The target is a leucine-rich repeat domain-containing protein from Bacillaceae: MILSLVNPKMLFVHELRVEDLSIISSLKDVEVLALEWNTKAQSLWDLSKNTFLKSLSITDFSKLNDIAPLKKNTGLEFLQLSGGIWNTLNINTLQPLRYLKNLTYLCLSNIKVKDESLEPISELEGLKKLEISNQFPTEEYARLSVTLPNTQCDRFAPYIFLSSPIVDKDVMVIGKRKPKLNSKVDGEKLQKYEEQFKAYQEKFIK

The starting design is a 79-residue minibinder: RRARFFRLRFANDDFREVFEAFRRAARSGSSSSSSFARALSRRGFDVSVYESDDGVVFVIRDEKRGEPFFVFVFSSFFR

In silico complex, binder last:
């Protein structure tokens, strides 16, 4: 009801307790939209109706699994799809994202994708920055490191140093189910992961 | 609760700065719309509050940012 009374260019909504998100299609002027915390919706809305929308952030939509409507708004320049602290975002595929050719920023944090593929975003050549959780196979990060050479992403590496080490584990190996390591004593293992990552990258050099 | 405000990323610096001010106000223990408005005012924002049966709209304005930033919060958050 109150959403029908405002027509903002910038809108943040906290705690949206509805299953049917169709009212959001009525926001004719919105350019920046951030939605946080929904426990009911399994899909989005008709995003083609938000004709001025450039920035979309969706966080902690615990039942969301269908992101197909995103393909209907190719004008998006900024997208965040994130799970919450207690809830991982579980979706079937990133295929709808392949159509978002205008994206310059993408965040996929605390997310699991059933087909485990990052290939749908491999051709988003305008992408300047990618923030992505370490929950995909190593080969997928290696693919993107080759296909998106101008994209800033710290996950385009065999491993990264942690800003908050756990005891003496200061390195996180990139890839689903890969270990954390100690850079002072695990040098041989780190070199092995470097070689494996390079081998994956060679598969995608064209 | 401290885990309810997750990390959001924004393309617009004005939107991000206003949102971060809102998050800091919420983390300081503000539990009413007037508490949020006062916390935002202490950070230099001009805040109008509009309450209804389904929620609260904060209209947040700073002369240097231009366009107002809207925050809609369902009333169950305050009750």

The binder's third strand pairs with the target backbone at Met10, Phe12 and His14, and its first helix helps cover target Phe12. Its N-terminal loop reaches across target Glu36, Thr59, Phe78 and Gln80. All structures and outcomes here are computed predictions, plausible but not confirmed by measurement. Each variant is compared with its parent, the best design so far.

## Variant 1

L8I+F10L+P68S alters three loop residues. Binder Leu8 rests on target Phe12 and Thr59, while binder Phe10 and Pro68 make only glancing contacts. Predicted affinity falls sharply, and the parent stays. No reliable pose emerges, so contacts cannot explain the loss.

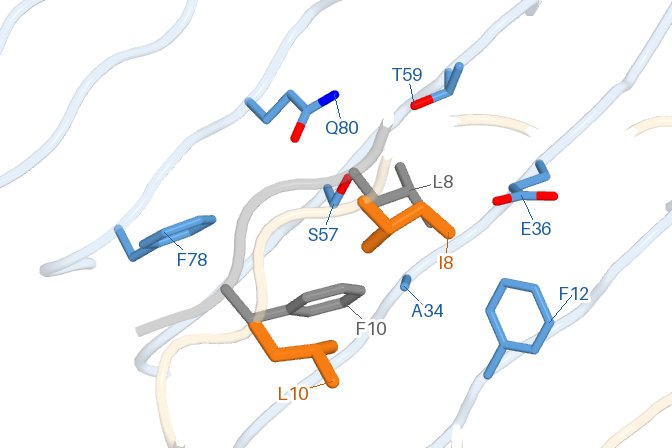
L8I and F10L near target Phe12, Thr59 and Phe78, with old side chains gray, new ones orange and target residues blue. The close-ups each come from a single predicted structure, whose polar contacts are dashed; a bond that most other predictions lack is treated as absent in the text.

## Variant 2

R7L+F70L+F74I replaces binder Arg7, backbone-bonded to target Gln80, and two third-strand rings: Phe70 on target Pro8, and Phe74 on target Glu15 and Leu16. The variant is predicted to bind far worse and is dropped. Its placement is uncertain, and no single substitution can be blamed.

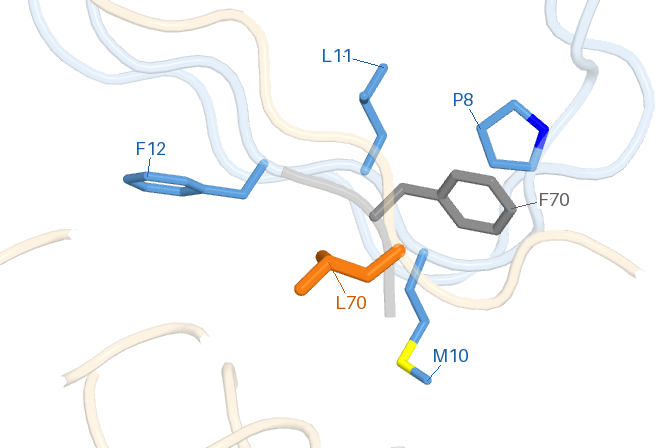
F70L beside target Pro8, Met10, Leu11 and Phe12.

## Variant 3

In L8I+A11Q+V71I, binder Leu8 and Val71 both start against target Phe12, and binder Ala11 against target Phe78. Predicted affinity rises, making this the parent. The new residues keep those partners, and Ile8 trades target Thr59 for Glu36. The larger Ile71 may cover target Phe12 more fully, though its effect is not isolated.

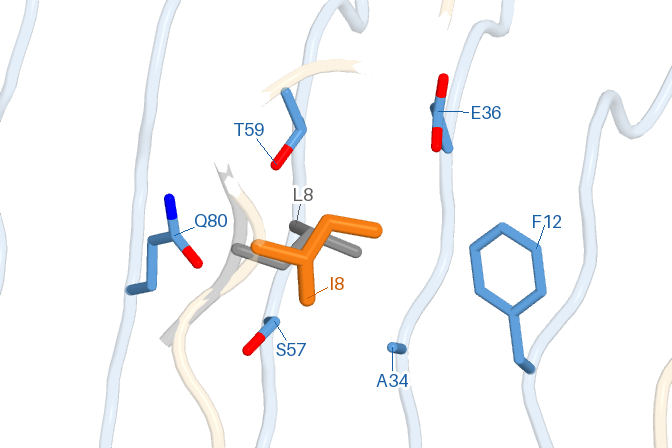
L8I among target Phe12, Glu36 and Thr59.

## Variant 4

F5L+I8V+F69W shrinks two binder loop residues, Phe5, initially on target His14, and Ile8, on target Phe12 and Glu36. It also enlarges binder Phe69, which covers target Met10 and Phe12. Predicted affinity drops steeply, and the parent is kept. Looser loop packing or a crowded strand could be responsible, but there is no dependable pose to check.

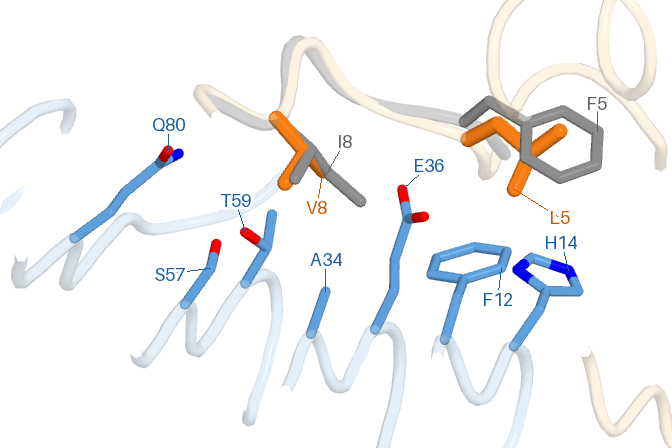
I8V and F5L near target Phe12, His14 and Glu36.

## Variant 5

F10P+I71V+F72I changes the binder's lightly engaged Phe10, its Ile71 on target Phe12, and its Phe72, which lies against target Met1, Ile2, Leu3 and Val13. The variant is predicted to bind much worse and is discarded. The pose shifts: Val71 now bonds to the target backbone at Met10 and Phe12, while Ile72 loses the backbone pairing and Pro10 has no stable contact. The ring at 72 may help hold the strand in register.

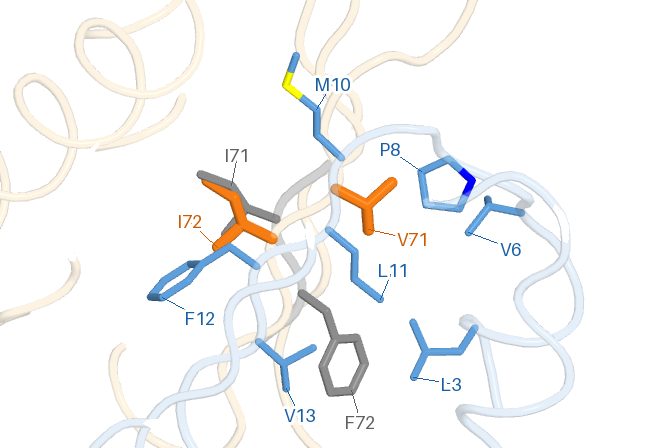
F72I and I71V with target Leu3, Met10, Phe12 and Val13.

## Variant 6

F74G removes a third-strand ring that lies on target Met1, Glu15, Leu16 and Arg17. Predicted affinity rises, and the substitution is carried forward. Gly74 forms a backbone hydrogen bond with target His14, and binder Ser76 gains a bond to target Glu15. Removing bulk from this partly charged patch probably lets the strands approach and extend their pairing.

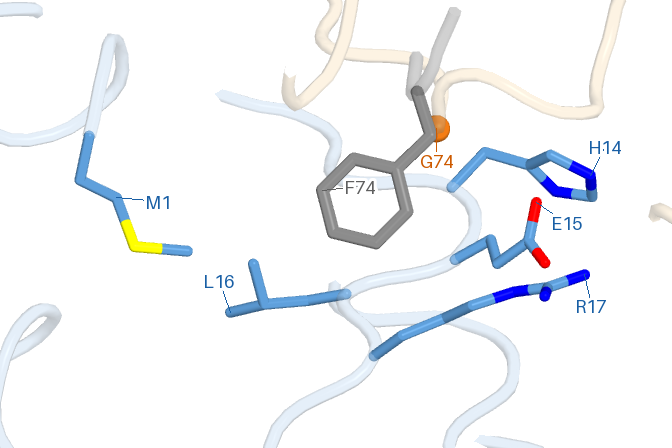
F74G beside target His14, Glu15, Leu16 and Arg17.

## Variant 7

F6K+R7K+F15L replaces binder Phe6 on target Ile85, Arg7 at target Gln80, and the helix residue Phe15 on target Met10. Predicted affinity is essentially unchanged, so the parent stays. Lys6 makes a backbone hydrogen bond to target Glu36 and touches Thr59 and Gly84, Lys7 keeps the Gln80 bond, and Leu15 adds target Val32. Neither ring appears essential.

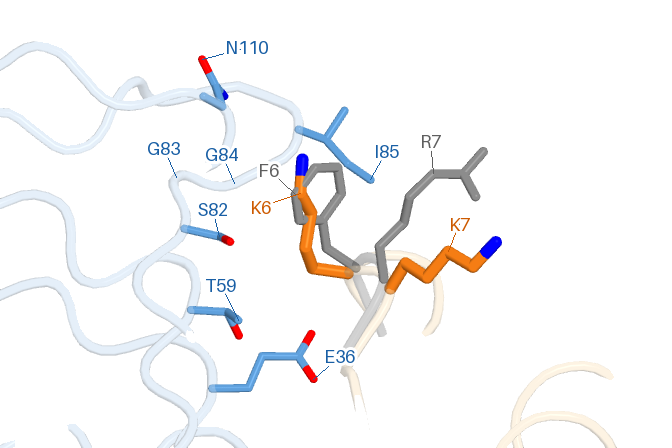
F6K and R7K near target Glu36, Thr59, Gly84 and Ile85.

## Variant 8

R9Y exchanges a binder loop arginine that forms a salt bridge with target Glu131, backbone bonds to Ser57 and Gln80, and contacts with Phe78 and Tyr105. The variant is predicted to bind about as well as the parent, which is retained. Tyr9 only grazes target Phe78 and Gln80, but new packing by binder Ile8, Phe10 and Gln11 may compensate.

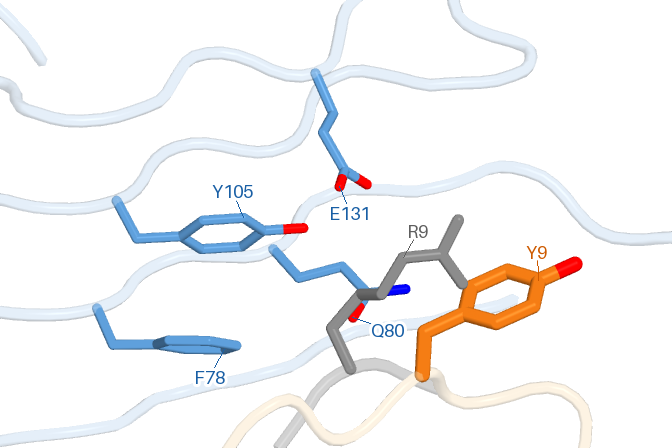
R9Y with target Phe78, Gln80, Tyr105 and Glu131.

## Variant 9

R4H+D54I+P68F affects three binder loops. Arg4 pairs with target Asp60 and lies on His14 and Trp37, Asp54 touches target Met1 and bonds to the Ile2 backbone, and Pro68 brushes target Met10. Predicted affinity falls heavily, leaving the parent in place. His4 reaches only target Ile85, Ile54 disengages, and Phe68 remains marginal. Lost polar contacts probably contribute, including the salt bridge from binder Glu67 to target Lys9.

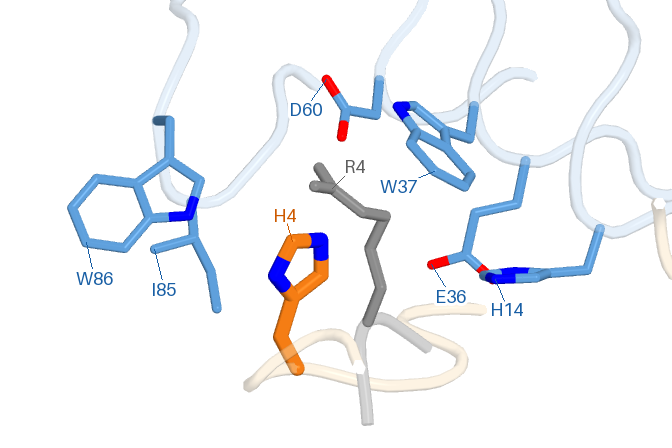
R4H near target His14, Trp37, Asp60 and Ile85.

## Variant 10

A3M+D54N+S76T changes binder Ala3, which skims target Ile85, Asp54 at the target's N-terminus, and Ser76, bonded to target Glu15 and Arg17. Predicted affinity holds level, and the variant is not adopted. Met3 finds no lasting partner, while Asn54 keeps target Met1 and Thr76 keeps target Glu15. The lost bonds to target Ile2 and Arg17 seem dispensable here.

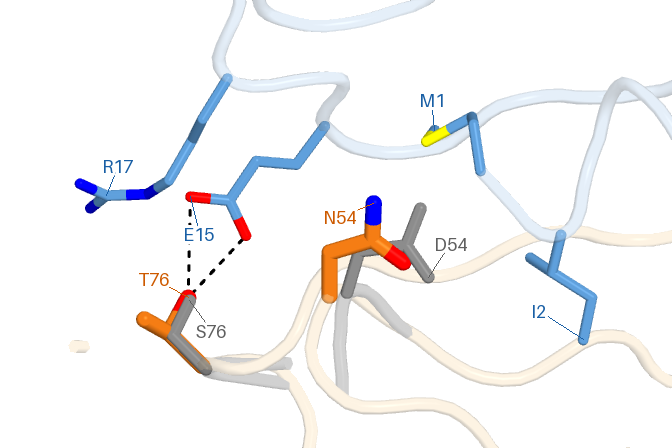
S76T and D54N with target Met1, Ile2, Glu15 and Arg17.

## Variant 11

F6T+R7K+F15Q again replaces binder Phe6, Arg7 and Phe15, which meet target Ile85, Gln80 and Met10, respectively. The variant is predicted to bind better and becomes the parent. Thr6 hydrogen-bonds to target Glu36 and Thr59, Lys7 forms a salt bridge with target Glu131, and Gln15 stays on target Met10. Binder Arg23 also pairs with target Glu36. Because variant 7 includes R7K without a gain, the difference lies at position 6 or 15, plausibly in the fit of the threonine hydroxyl to this polar patch.

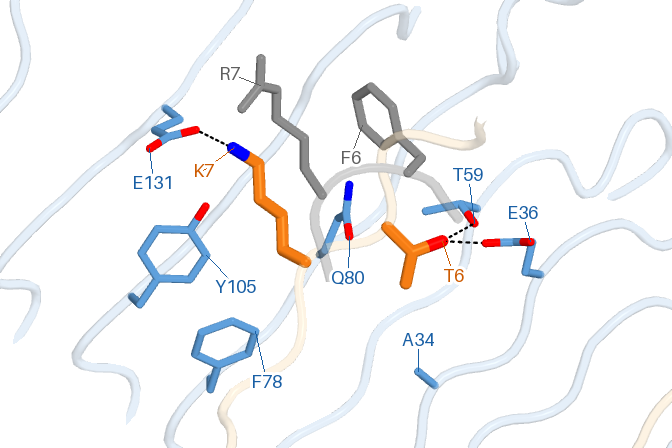
F6T and R7K near target Glu36, Thr59, Gln80 and Glu131, with the old binder laid onto the new pose.

## Variant 12

F22Y+S52E+F69Y adds hydroxyls to binder Phe22, on target Phe12 and His14, and Phe69, on target Met10 and Phe12. It also puts a charge where binder Ser52 meets target Ile2. A large fall in predicted affinity follows, and the parent stands. In a shifted pose, Tyr22 keeps target Phe12, but Glu52 and Tyr69 hardly reach the target. Added polarity may suit these hydrophobic surfaces poorly.

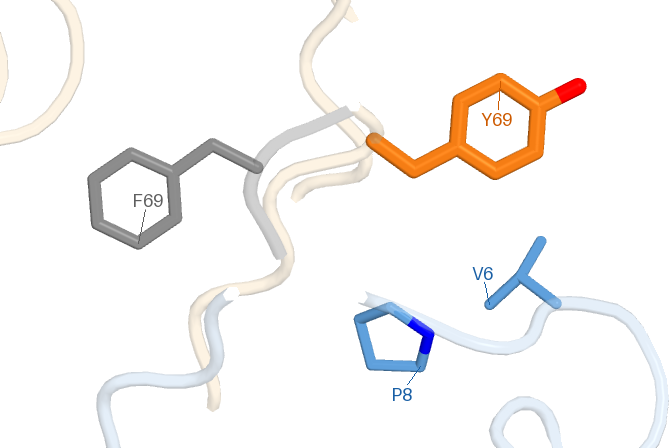
F69Y near target Val6 and Pro8, with the old binder superposed on the new pose.

## Variant 13

R9L+S52E+F69Y repeats the two strand substitutions and replaces binder Arg9, now paired with target Glu77 and resting on Phe78. The variant is predicted to bind far worse and is set aside. Leu9 lies against target Gln80, Tyr105 and Cys107, and Glu52 bonds to the target Ile2 backbone. However, binder positions 22 and 69 both lose target Phe12, which may outweigh those gains.

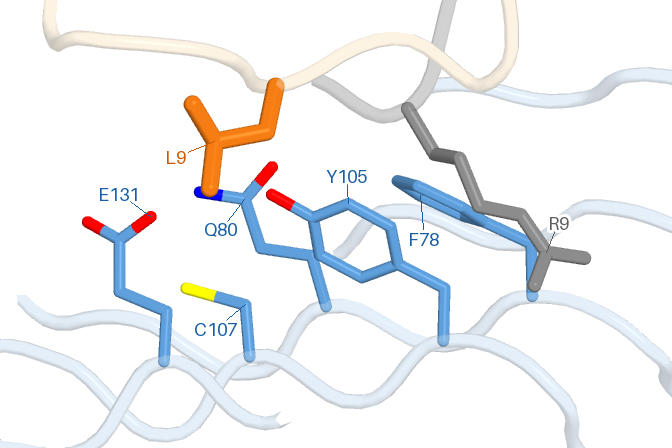
R9L among target Phe78, Gln80, Tyr105 and Cys107, with the old binder laid onto the new pose.

## Variant 14

F70L trims a binder ring that contacts target Val6, Pro8 and Leu11. Predicted affinity falls sharply, so phenylalanine is retained. Leu70 keeps the same partners and backbone bonds, so its own contacts do not explain the loss. Elsewhere, binder Phe69 leaves target Phe12, and binder Ser52 and Asp54 leave the target's N-terminus, suggesting that the ring helps seat the whole sheet.

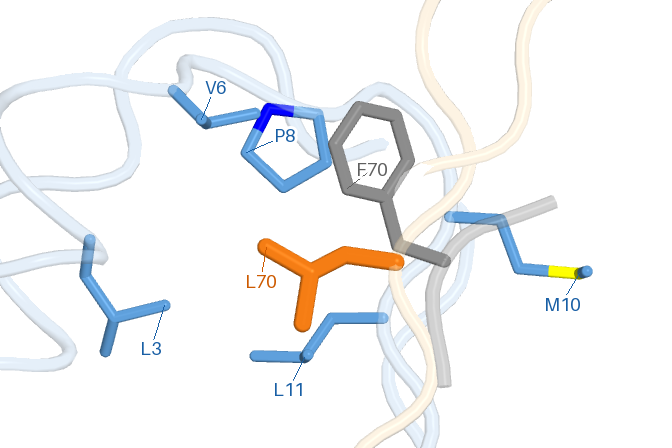
F70L against target Val6, Pro8 and Leu11.

## Variant 15

R4Y+S52E+F69Y combines the same strand pair with a substitution of binder Arg4, which touches target Trp37 and pairs with Asp60. Predicted binding is much worse, and the parent remains. Tyr4 hydrogen-bonds to target Asp60 and contacts His14, Glu36 and Trp37, yet Glu52 and Tyr69 make only faint contact. The new loop packing apparently cannot offset a loosened sheet.

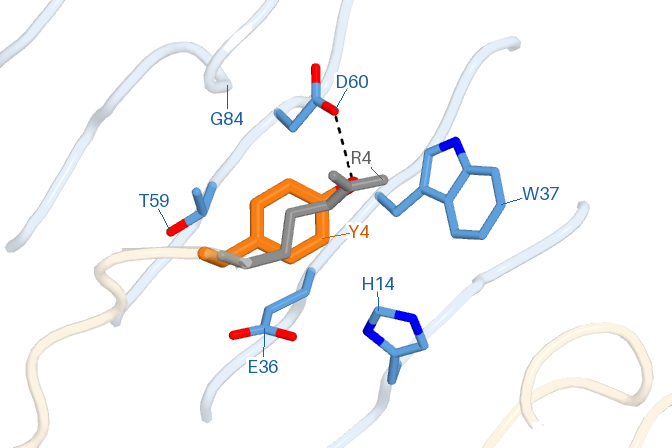
R4Y with target His14, Glu36, Trp37 and Asp60.

## Variant 16

S30E+F69Y+F77L changes binder Ser30, which has no stable target contact, Phe69 on target Met10 and Phe12, and Phe77 on target His14. Predicted affinity falls far below that of the parent, which is kept. Glu30 and Leu77 make no lasting contact, and Tyr69 holds only target Met10. This loss occurs without S52E, strengthening the case against F69Y, although F77L may contribute.

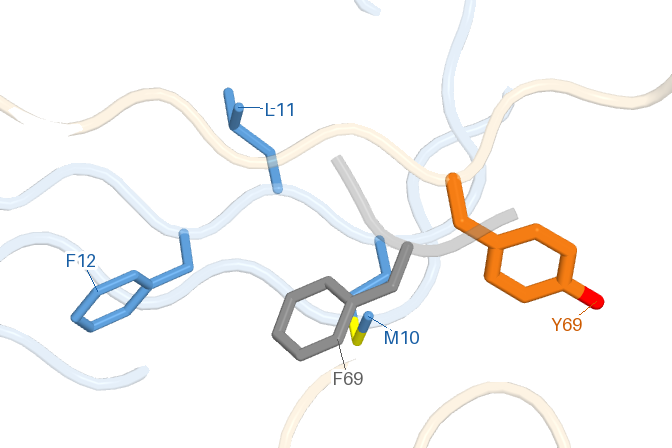
F69Y beside target Met10, Leu11 and Phe12.

## What the predictions favor

The best design is variant 11, which carries F6T+R7K+L8I+A11Q+F15Q+V71I+F74G and is predicted to bind far better than the start, with a confidently modelled interface: RRARFTKIRFQNDDQREVFEAFRRAARSGSSSSSSFARALSRRGFDVSVYESDDGVVFVIRDEKRGEPFFIFVGSSFFR

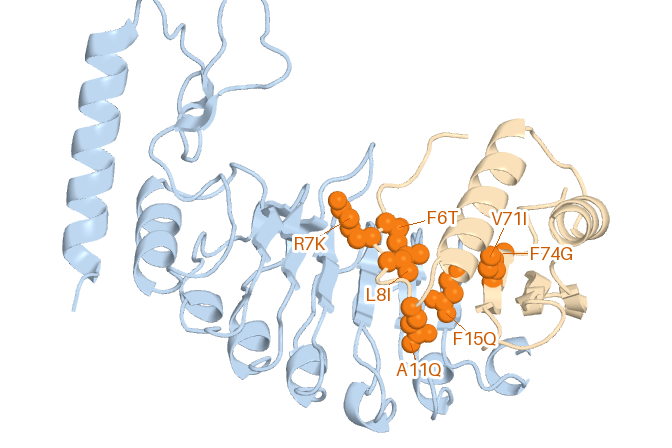
The final complex, with the target pale blue, the binder pale orange and side chains that differ from the start as orange spheres.

The predictions favor a binder strand whose positions 70, 72 and 74 pair with the target backbone at Met10, Phe12 and His14. Single substitutions support phenylalanine over leucine at 70 and glycine over phenylalanine at 74. Binder Phe72 covers target Ile2, Leu3, Val13 and Leu16, while binder Phe19, Phe22, Phe69 and Ile71 form a hydrophobic cluster around target Phe12.

On the target's polar surface, the favored design offers a small hydroxyl side chain at 6 for Glu36 and Thr59, and positive charges at 4, 7 and 23 for Asp60, Glu131 and Glu36, respectively. Binder positions 9 and 15 appear more tolerant.

The predictions argue against shrinking the rings at 70 or 72, placing tyrosine or tryptophan at 69, and removing the polar contacts at 4 and 54 together. Apart from position 70, these cautions rest on combined substitutions and are less certain.